# Helix and strand: fitting a minibinder to catechol 2,3-dioxygenase

The starting design is an 83-residue minibinder aimed at a bacterial catechol 2,3-dioxygenase.

Target sequence: MKKSFIKKIDHLVLTTSDCNRFLDFYEKLGFIIKKEIHRAEMFAGDFKINVHYLGNELQPHALNVQVGSGDLCFEISGDLMEFKEFIEKQGIVVEEGIVCRHGVVGEMYSIYLRDPEGNLLEFSSYDIEKNIHY

Starting binder: SNPYLERLLDEADELLDSVEENGYEDLDEDELAMGISARIEDEDGEVTYMSVYIEFDKSMSEEEIEETIDDARASIEEMRRRQ

Predicted structure:
Amino acid sequence: MKKSFIKKIDHLVLTTSDCNRFLDFYEKLGFIIKKEIHRAEMFAGDFKINVHYLGNELQPHALNVQVGSGDLCFEISGDLMEFKEFIEKQGIVVEEGIVCRHGVVGEMYSIYLRDPEGNLLEFSSYDIEKNIHY
Amino acid sequence: SNPYLERLLDEADELLDSVEENGYEDLDEDELAMGISARIEDEDGEVTYMSVYIEFDKSMSEEEIEETIDDARASIEEMRRRQ
């Protein structure tokens, strides 16, 4: 029996002033990229991120668009330490982690980093047994 | 195989089919572009960044359009094979 009309977040929007640098970053994280003249889309898991170009945002858009205001948490598949090593090998700085946090399902472990616009990205795993050895 | 990549490659084929059947004149824009790219890791851990970029504009000759279609289809086939 449904308890809500809202099922899930289908997609989000992020805005960039440097599309190629931004898309290259997310491609390195494993997103599938679709780039068009006036917009882009990035696909992962069961969701997507629509990408707007600063100053040329598609209508309709947020009233107060600015780059770098995103603060997102992604649940990863697989081992969080392995993911951390994967991104560090590519020269990406992990700003904080591994740390314990609380997500929608309960206790989880997380790392934090920034994308090229300075959006805060959290990557998390609910697999407590793998993470308690760190 | 990644289902998003499969879907996007299908969309690219559909775009090419439409241009082949209807020409570029039926599009609402002066230019049309679609890029698809992905990081692909094989069973040995080797990483390849693959992409296809399809671009048409109203200044292109029929010969240029055909060449663009042929090149794009070859790239799409390779991406399907590698993933």

The binder's strand 1 pairs with a target strand, with G35 and S37 forming backbone hydrogen bonds to target K35 and I33. On binder helix 1, Y4, L5 and L8 cover a patch that includes target I32 and F43, while E11 forms a salt bridge with target K34. Binder E31 and A33 rest on target I37, R39 on target F86, and Y49 on target E27 and K28.

Nothing here is measured: every structure and every judgment of binding is computed. Each variant applies swaps to the current lead, initially the starting design, and is compared with it.

## The paired strand and its surroundings

Imagine a variant that differs from the current lead only by L32->I, A33->S, I36->F and Y49->H. How would its affinity compare?

Result: Predicted affinity is lower. Binder F36 gains packing on target K34, and S33 still rests on target I37, but position 32 loses its faint touch there. Binder H49 trades tyrosine's packing for a hydrogen bond to target E27. Elsewhere, binder R39 leaves target F86 for a salt bridge with target D24, and binder E11 nears the like-charged target E36. Lost packing and repulsion may both contribute, though no swap is isolated.

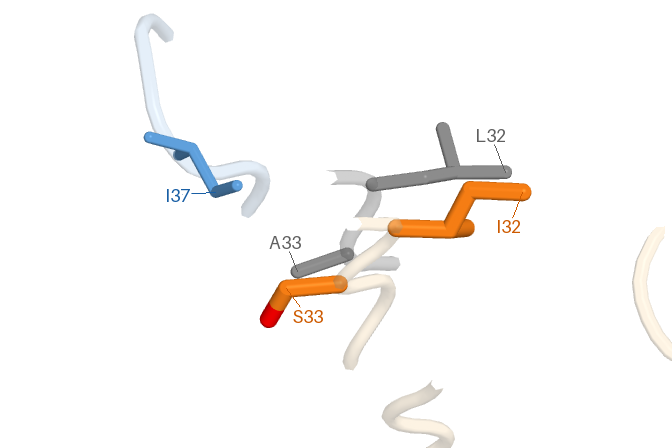
A33->S and L32->I near target I37, with old side chains gray, new ones orange and target residues blue. In every panel, a dashed line is a polar contact in that particular model; the description keeps to bonds found in a majority of the models.

Do L8->E, M34->Q, G35->E and S37->F together reduce affinity?

Result: Yes, predicted affinity drops sharply. No reliable bound structure emerges, so new contacts cannot be read. The swaps put a charge where leucine lay against target K34 and F43, and enlarge both small residues that pair with the target strand. Either could be disruptive.

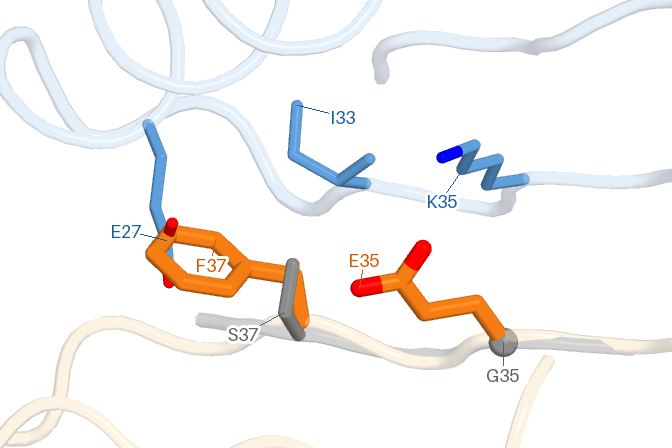
S37->F and G35->E, overlaid on the earlier design's pose, with target E27, I33 and K35.

How does predicted affinity change with N2->H?

Result: It holds about steady. The histidine gives up asparagine's regular contact with target I32, while binder Y4 picks up target D46. This loop contact near the binder's terminus appears dispensable.

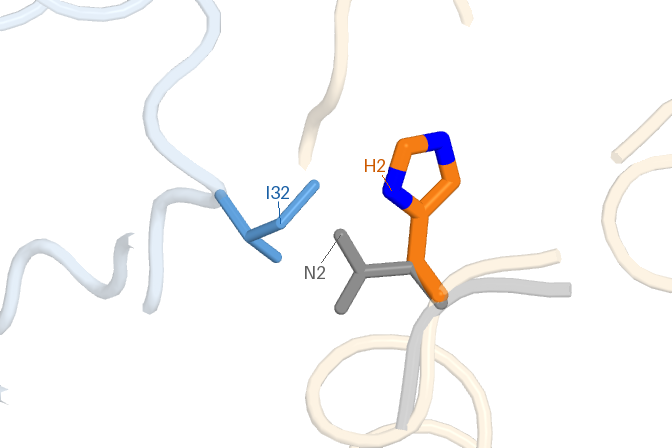
N2->H beside target I32.

What is the verdict on I36->V: a help, a hindrance or neither?

Result: A predicted help, and this variant becomes the current lead. Both side chains only graze target I33, so the contacts do not explain the gain. Valine keeps the branched shape that suits strands and, being one carbon smaller, may fit the binder's own fold better.

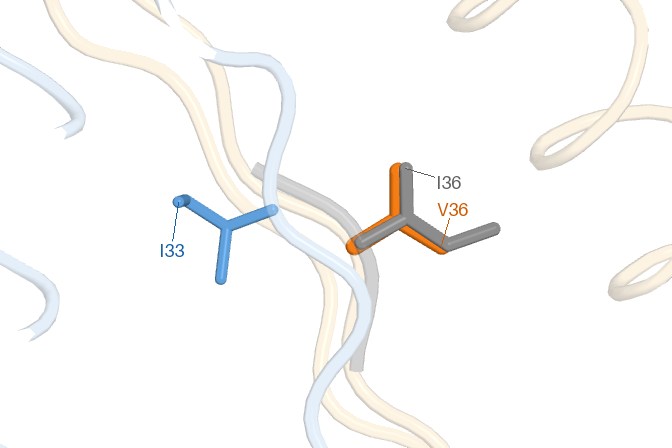
I36->V near target I33.

Would you expect R39->Y to loosen the binder's hold?

Result: No, the modelled hold is about unchanged, and the swap is dropped. Tyrosine keeps arginine's packing on target E27 and K28 but loses target F86. Hydrogen bonds to target E27 also shift, from binder A38 to binder S37 and Y49. These exchanges may roughly cancel.

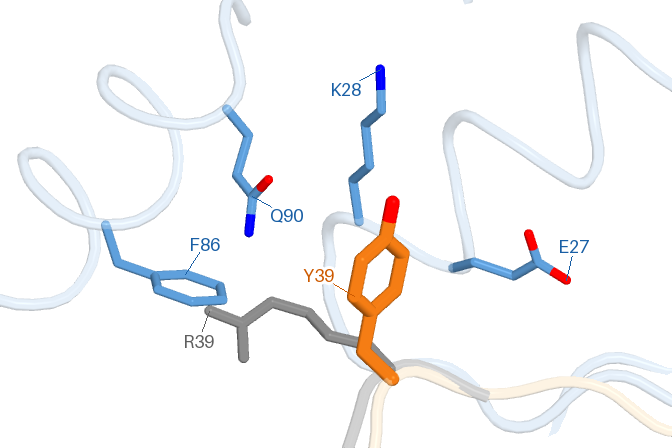
R39->Y among target E27, K28, F86 and Q90.

## The face of helix 1

Would the L8->K variant bind better or worse than the current lead?

Result: Far worse, by prediction. This swap alone leaves the binder without a dependable placement. Leucine packs against target F43 and K34, whose side chain has a hydrocarbon stem. A lysine would probably bury a charge beside another positive charge, at a spot suited to a nonpolar group.

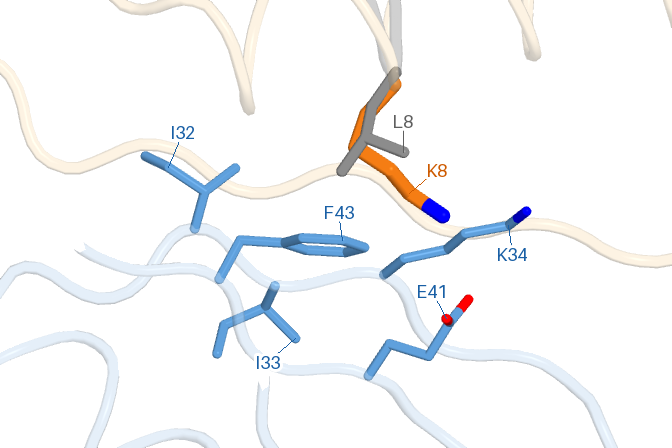
L8->K, overlaid on the earlier design's pose, with target I32, I33, K34, E41 and F43.

Suppose only Y4->L separates a variant from the current lead. How would its affinity compare?

Result: Computed affinity is lower. Tyrosine lies against target I32, F43 and A44 and hydrogen-bonds to the backbone of target G45. Leucine retains only the F43 contact. Its side chain cannot form hydrogen bonds, which suggests that this position needs more than a greasy surface.

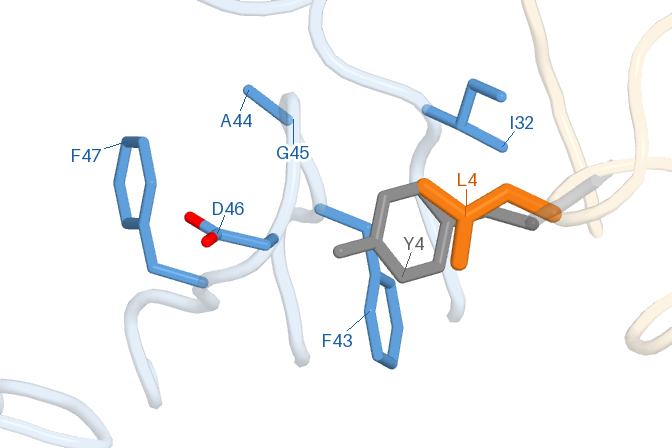
Y4->L with target I32, F43, A44 and G45.

Does Y4->H reduce affinity?

Result: No, predicted affinity increases, and the variant becomes the current lead, carrying V36 and H4. Histidine preserves tyrosine's packing partners and the hydrogen bond to target G45. That supports the value of a polar group here, although unchanged contacts cannot explain why histidine does better.

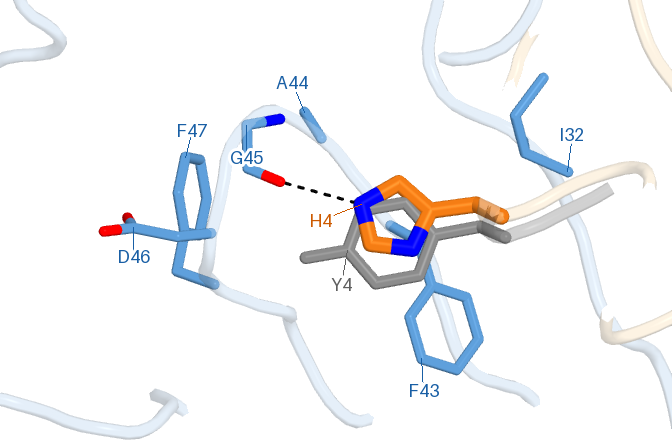
Y4->H with target I32, F43, A44 and G45.

## Along strand 1 and its neighbors

What happens to predicted affinity with L5->M, L32->F, A33->K and R39->Y?

Result: It falls steeply, and no trustworthy complex is obtained. R39->Y was tolerated alone in an earlier lead, so suspicion shifts toward the others. Binder L5 normally covers target I32, while the larger F32 and K33 might crowd target I37. Their effects cannot be separated.

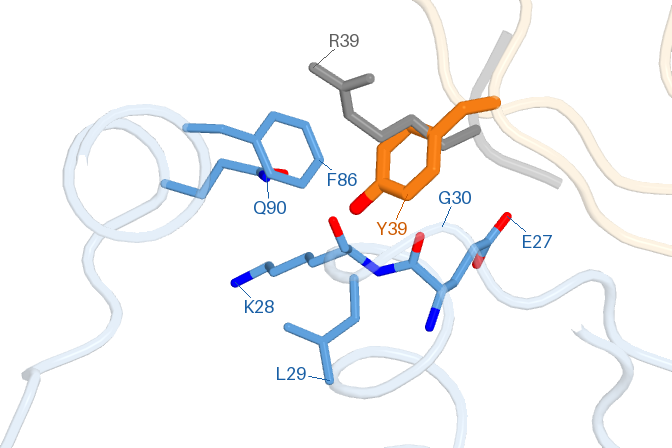
R39->Y, overlaid on the earlier design's pose, with target E27, K28, F86 and Q90.

Taken together, are N2->H, R7->M, E31->D and R39->K a help, a hindrance or neither?

Result: A large predicted hindrance. Binder M7 packs on target F43, which arginine only brushed, but the other positions give up contact. Binder H2 slips from target I32, and the shorter D31 loses target I37. Binder K39 keeps target F86 but loses packing on target K28 and arginine's hydrogen bond to target Q90. The losses may add up.

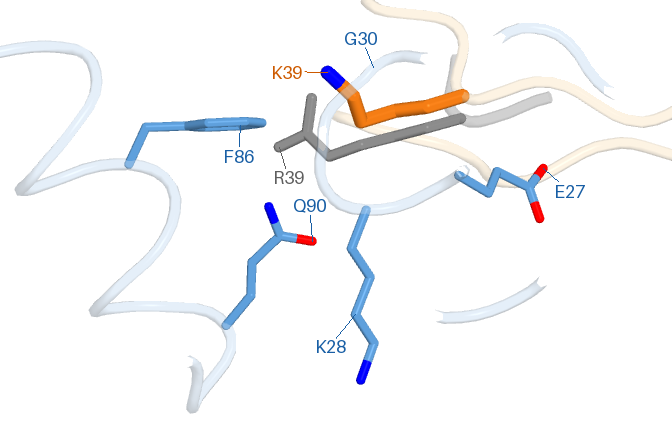
R39->K among target E27, K28, F86 and Q90.

Would A33->G loosen the binder's hold?

Result: No, the expected hold is much the same, and alanine stays. Removing its methyl group replaces packing on target I37 with glancing contacts along target K35, E36 and I37. That methyl apparently contributes little.

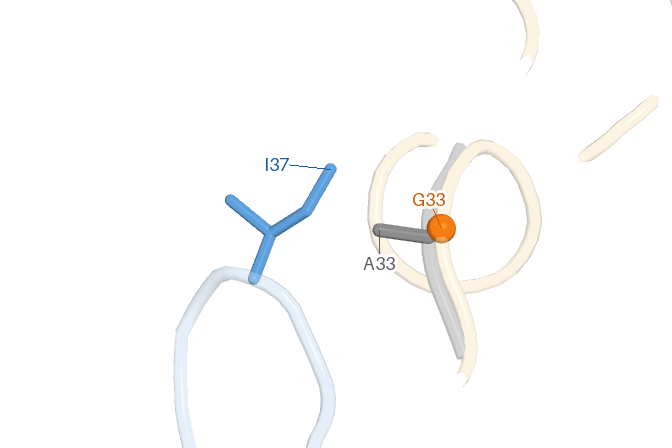
A33->G beside target I37.

Would the Y49->R variant bind better or worse than the current lead?

Result: Neither; predicted binding is about the same, and tyrosine stays. Arginine makes a salt bridge with target E27 but gives up packing on target K28 and a hydrogen bond to target Q90. Binder R39 also exchanges target F86 for a salt bridge with target D24. The new charge pairs seem only to offset what is lost.

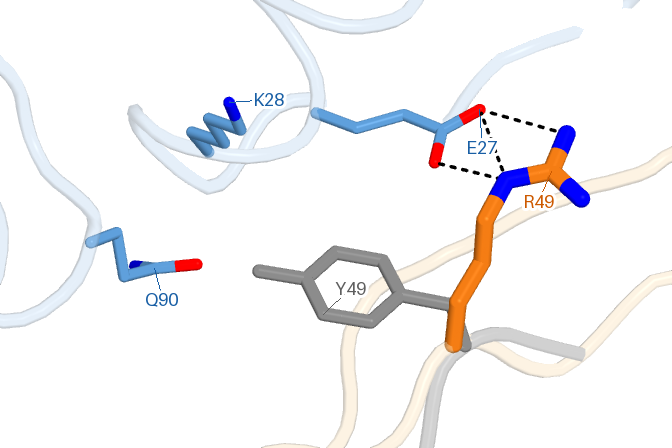
Y49->R with target E27, K28 and Q90.

Picture the current lead with just G35->S. How would its affinity compare?

Result: Modelled affinity is comparable, so the lead is unchanged. The hydrogen bond to target K35 runs from backbone to backbone and survives the swap. A small side chain apparently fits without adding much.

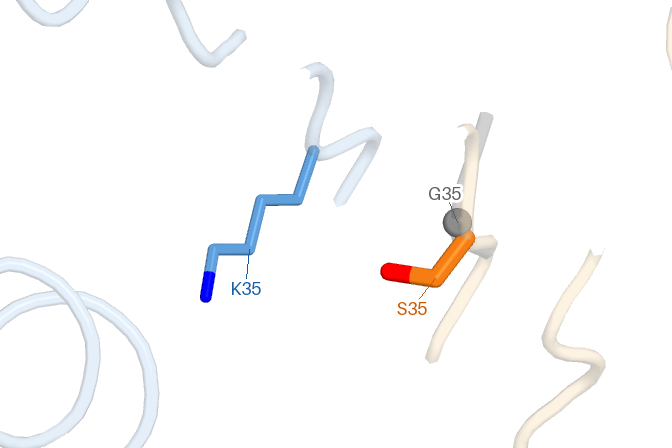
G35->S opposite target K35.

Do R7->M, E31->P, A33->R and R39->I together reduce affinity?

Result: Yes, predicted affinity decreases. Binder M7 gains target F43, and P31 and R33 both maintain packing on target I37. Binder I39 lies against target E27, K28 and F86 but cannot hydrogen-bond to target Q90. That loss or a proline-stiffened loop might matter, but the largely preserved contacts offer no clear explanation.

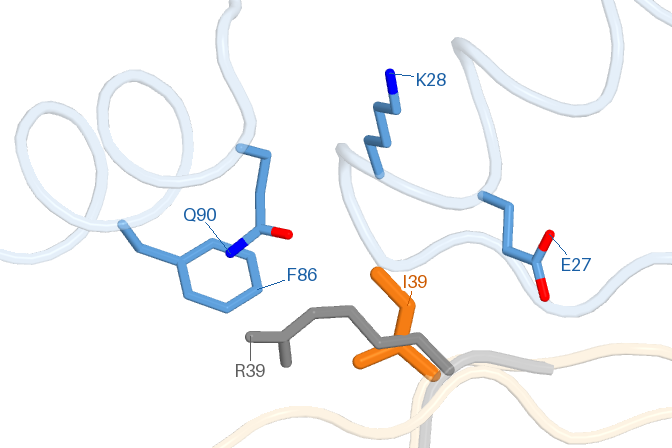
R39->I among target E27, K28, F86 and Q90.

## Helix and strand together

How does predicted affinity respond to L8->Q, E31->D, A33->G and A38->V?

Result: It falls a long way, with no convincing bound arrangement. Glutamine is uncharged but still polar, so it may be a poor substitute for leucine against target F43. This fits the L8->K outcome, though the accompanying swaps prevent firm attribution.

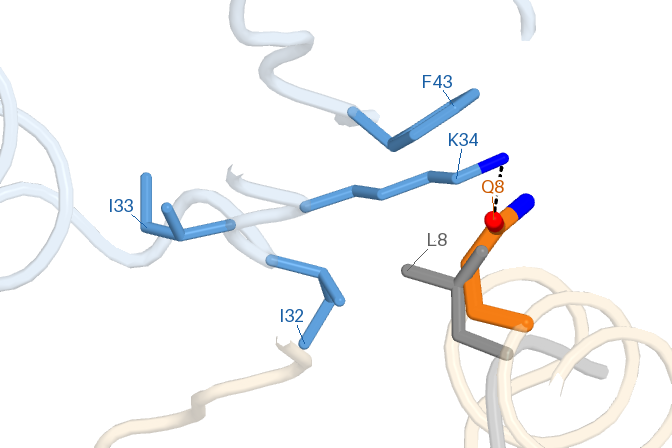
L8->Q with target I32, I33, K34 and F43.

What is the verdict on H4->N, R7->M, E31->G and G35->S: a help, a hindrance or neither?

Result: A predicted help, and all four swaps enter the current lead. Binder N4 loses target A44 but keeps target I32, F43 and the hydrogen bond to target G45. Binder M7 packs on target F43, L8 adds target I32, and S35 preserves the strand pairing. Binder G31 scarcely reaches target I37, but neighboring D30 gains a hydrogen bond to target H38, perhaps through added loop flexibility. The credit belongs to the set: G35->S was neutral alone, and R7->M also appeared in poorer variants.

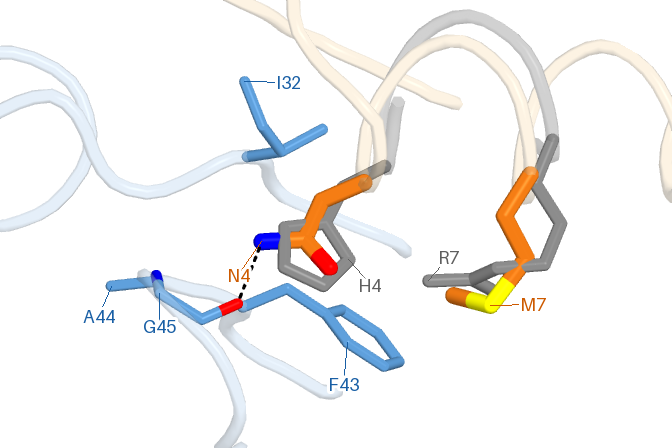
H4->N and R7->M with target I32, F43, A44 and G45.

Would you expect L8->W to loosen the binder's hold?

Result: Yes, the predicted hold loosens greatly, and leucine stays. Tryptophan retains leucine's partners and also reaches target I33, E41 and M42, while binder N4 loses target I32. The large ring probably forces the helix out of its preferred fit. Touching more residues need not mean packing better.

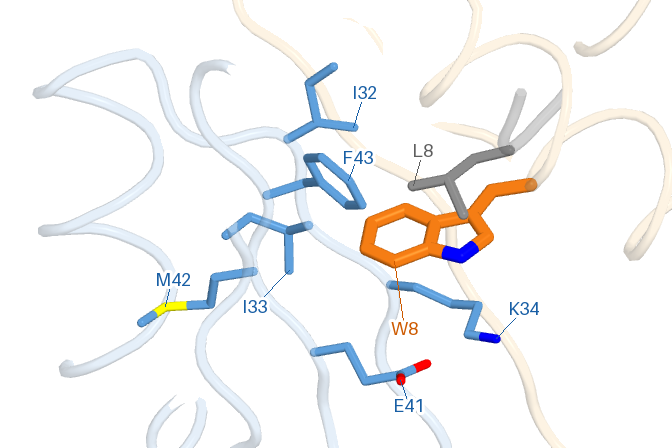
L8->W with target I32, I33, K34, E41, M42 and F43.

Would a variant with L5->M, S35->T, S37->F and A38->V bind better or worse than the current lead?

Result: Much worse in the prediction, so none is kept. The strand's backbone hydrogen bonds persist, and binder M5 still covers target I32. Binder F37 adds packing on target E27 and I33, and V38 on target I32. However, binder N2 and N4 lose target I32, and R39 loses target K28. Extra bulk along the strand may displace these neighbors, though no single swap can be blamed.

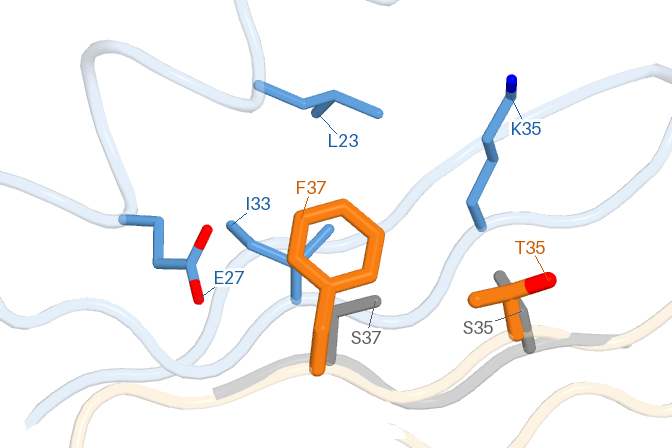
S37->F and S35->T with target L23, E27, I33 and K35.

## What the target wants

The best design carries Y4->N, R7->M, E31->G, G35->S and I36->V. It is predicted to bind far better than the start, with a confidently modelled interface.

Best design: SNPNLEMLLDEADELLDSVEENGYEDLDEDGLAMSVSARIEDEDGEVTYMSVYIEFDKSMSEEEIEETIDDARASIEEMRRRQ

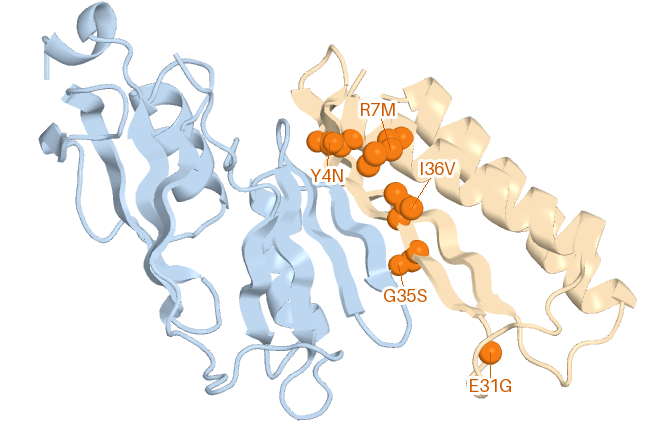
The whole final complex, with the target pale blue, the binder pale orange and side chains that differ from the start as orange spheres.

The predictions favor a helix fitted closely over target I32, K34 and F43. Binder position 8 is the clearest requirement: leucine suits it, while every charged, polar or oversized replacement tried belongs to a far poorer variant. Position 4 favors a side chain that can both pack and hydrogen-bond to the backbone of target G45, such as histidine or asparagine. Binder L5 and M7 add nonpolar contact, and E11 pairs with target K34.

Alongside, the predictions favor a strand that pairs with target I33 and K35, with glycine or serine at binder position 35, valine at 36, and the small S37 and A38 retained. In the best design, binder D28 and D30 hydrogen-bond to target H38. Binder positions 2, 33, 39 and 49 each tolerate a single swap without predicted gain. The things to avoid are changing L8, removing the polar group at position 4, and combining bulky swaps along the paired strand.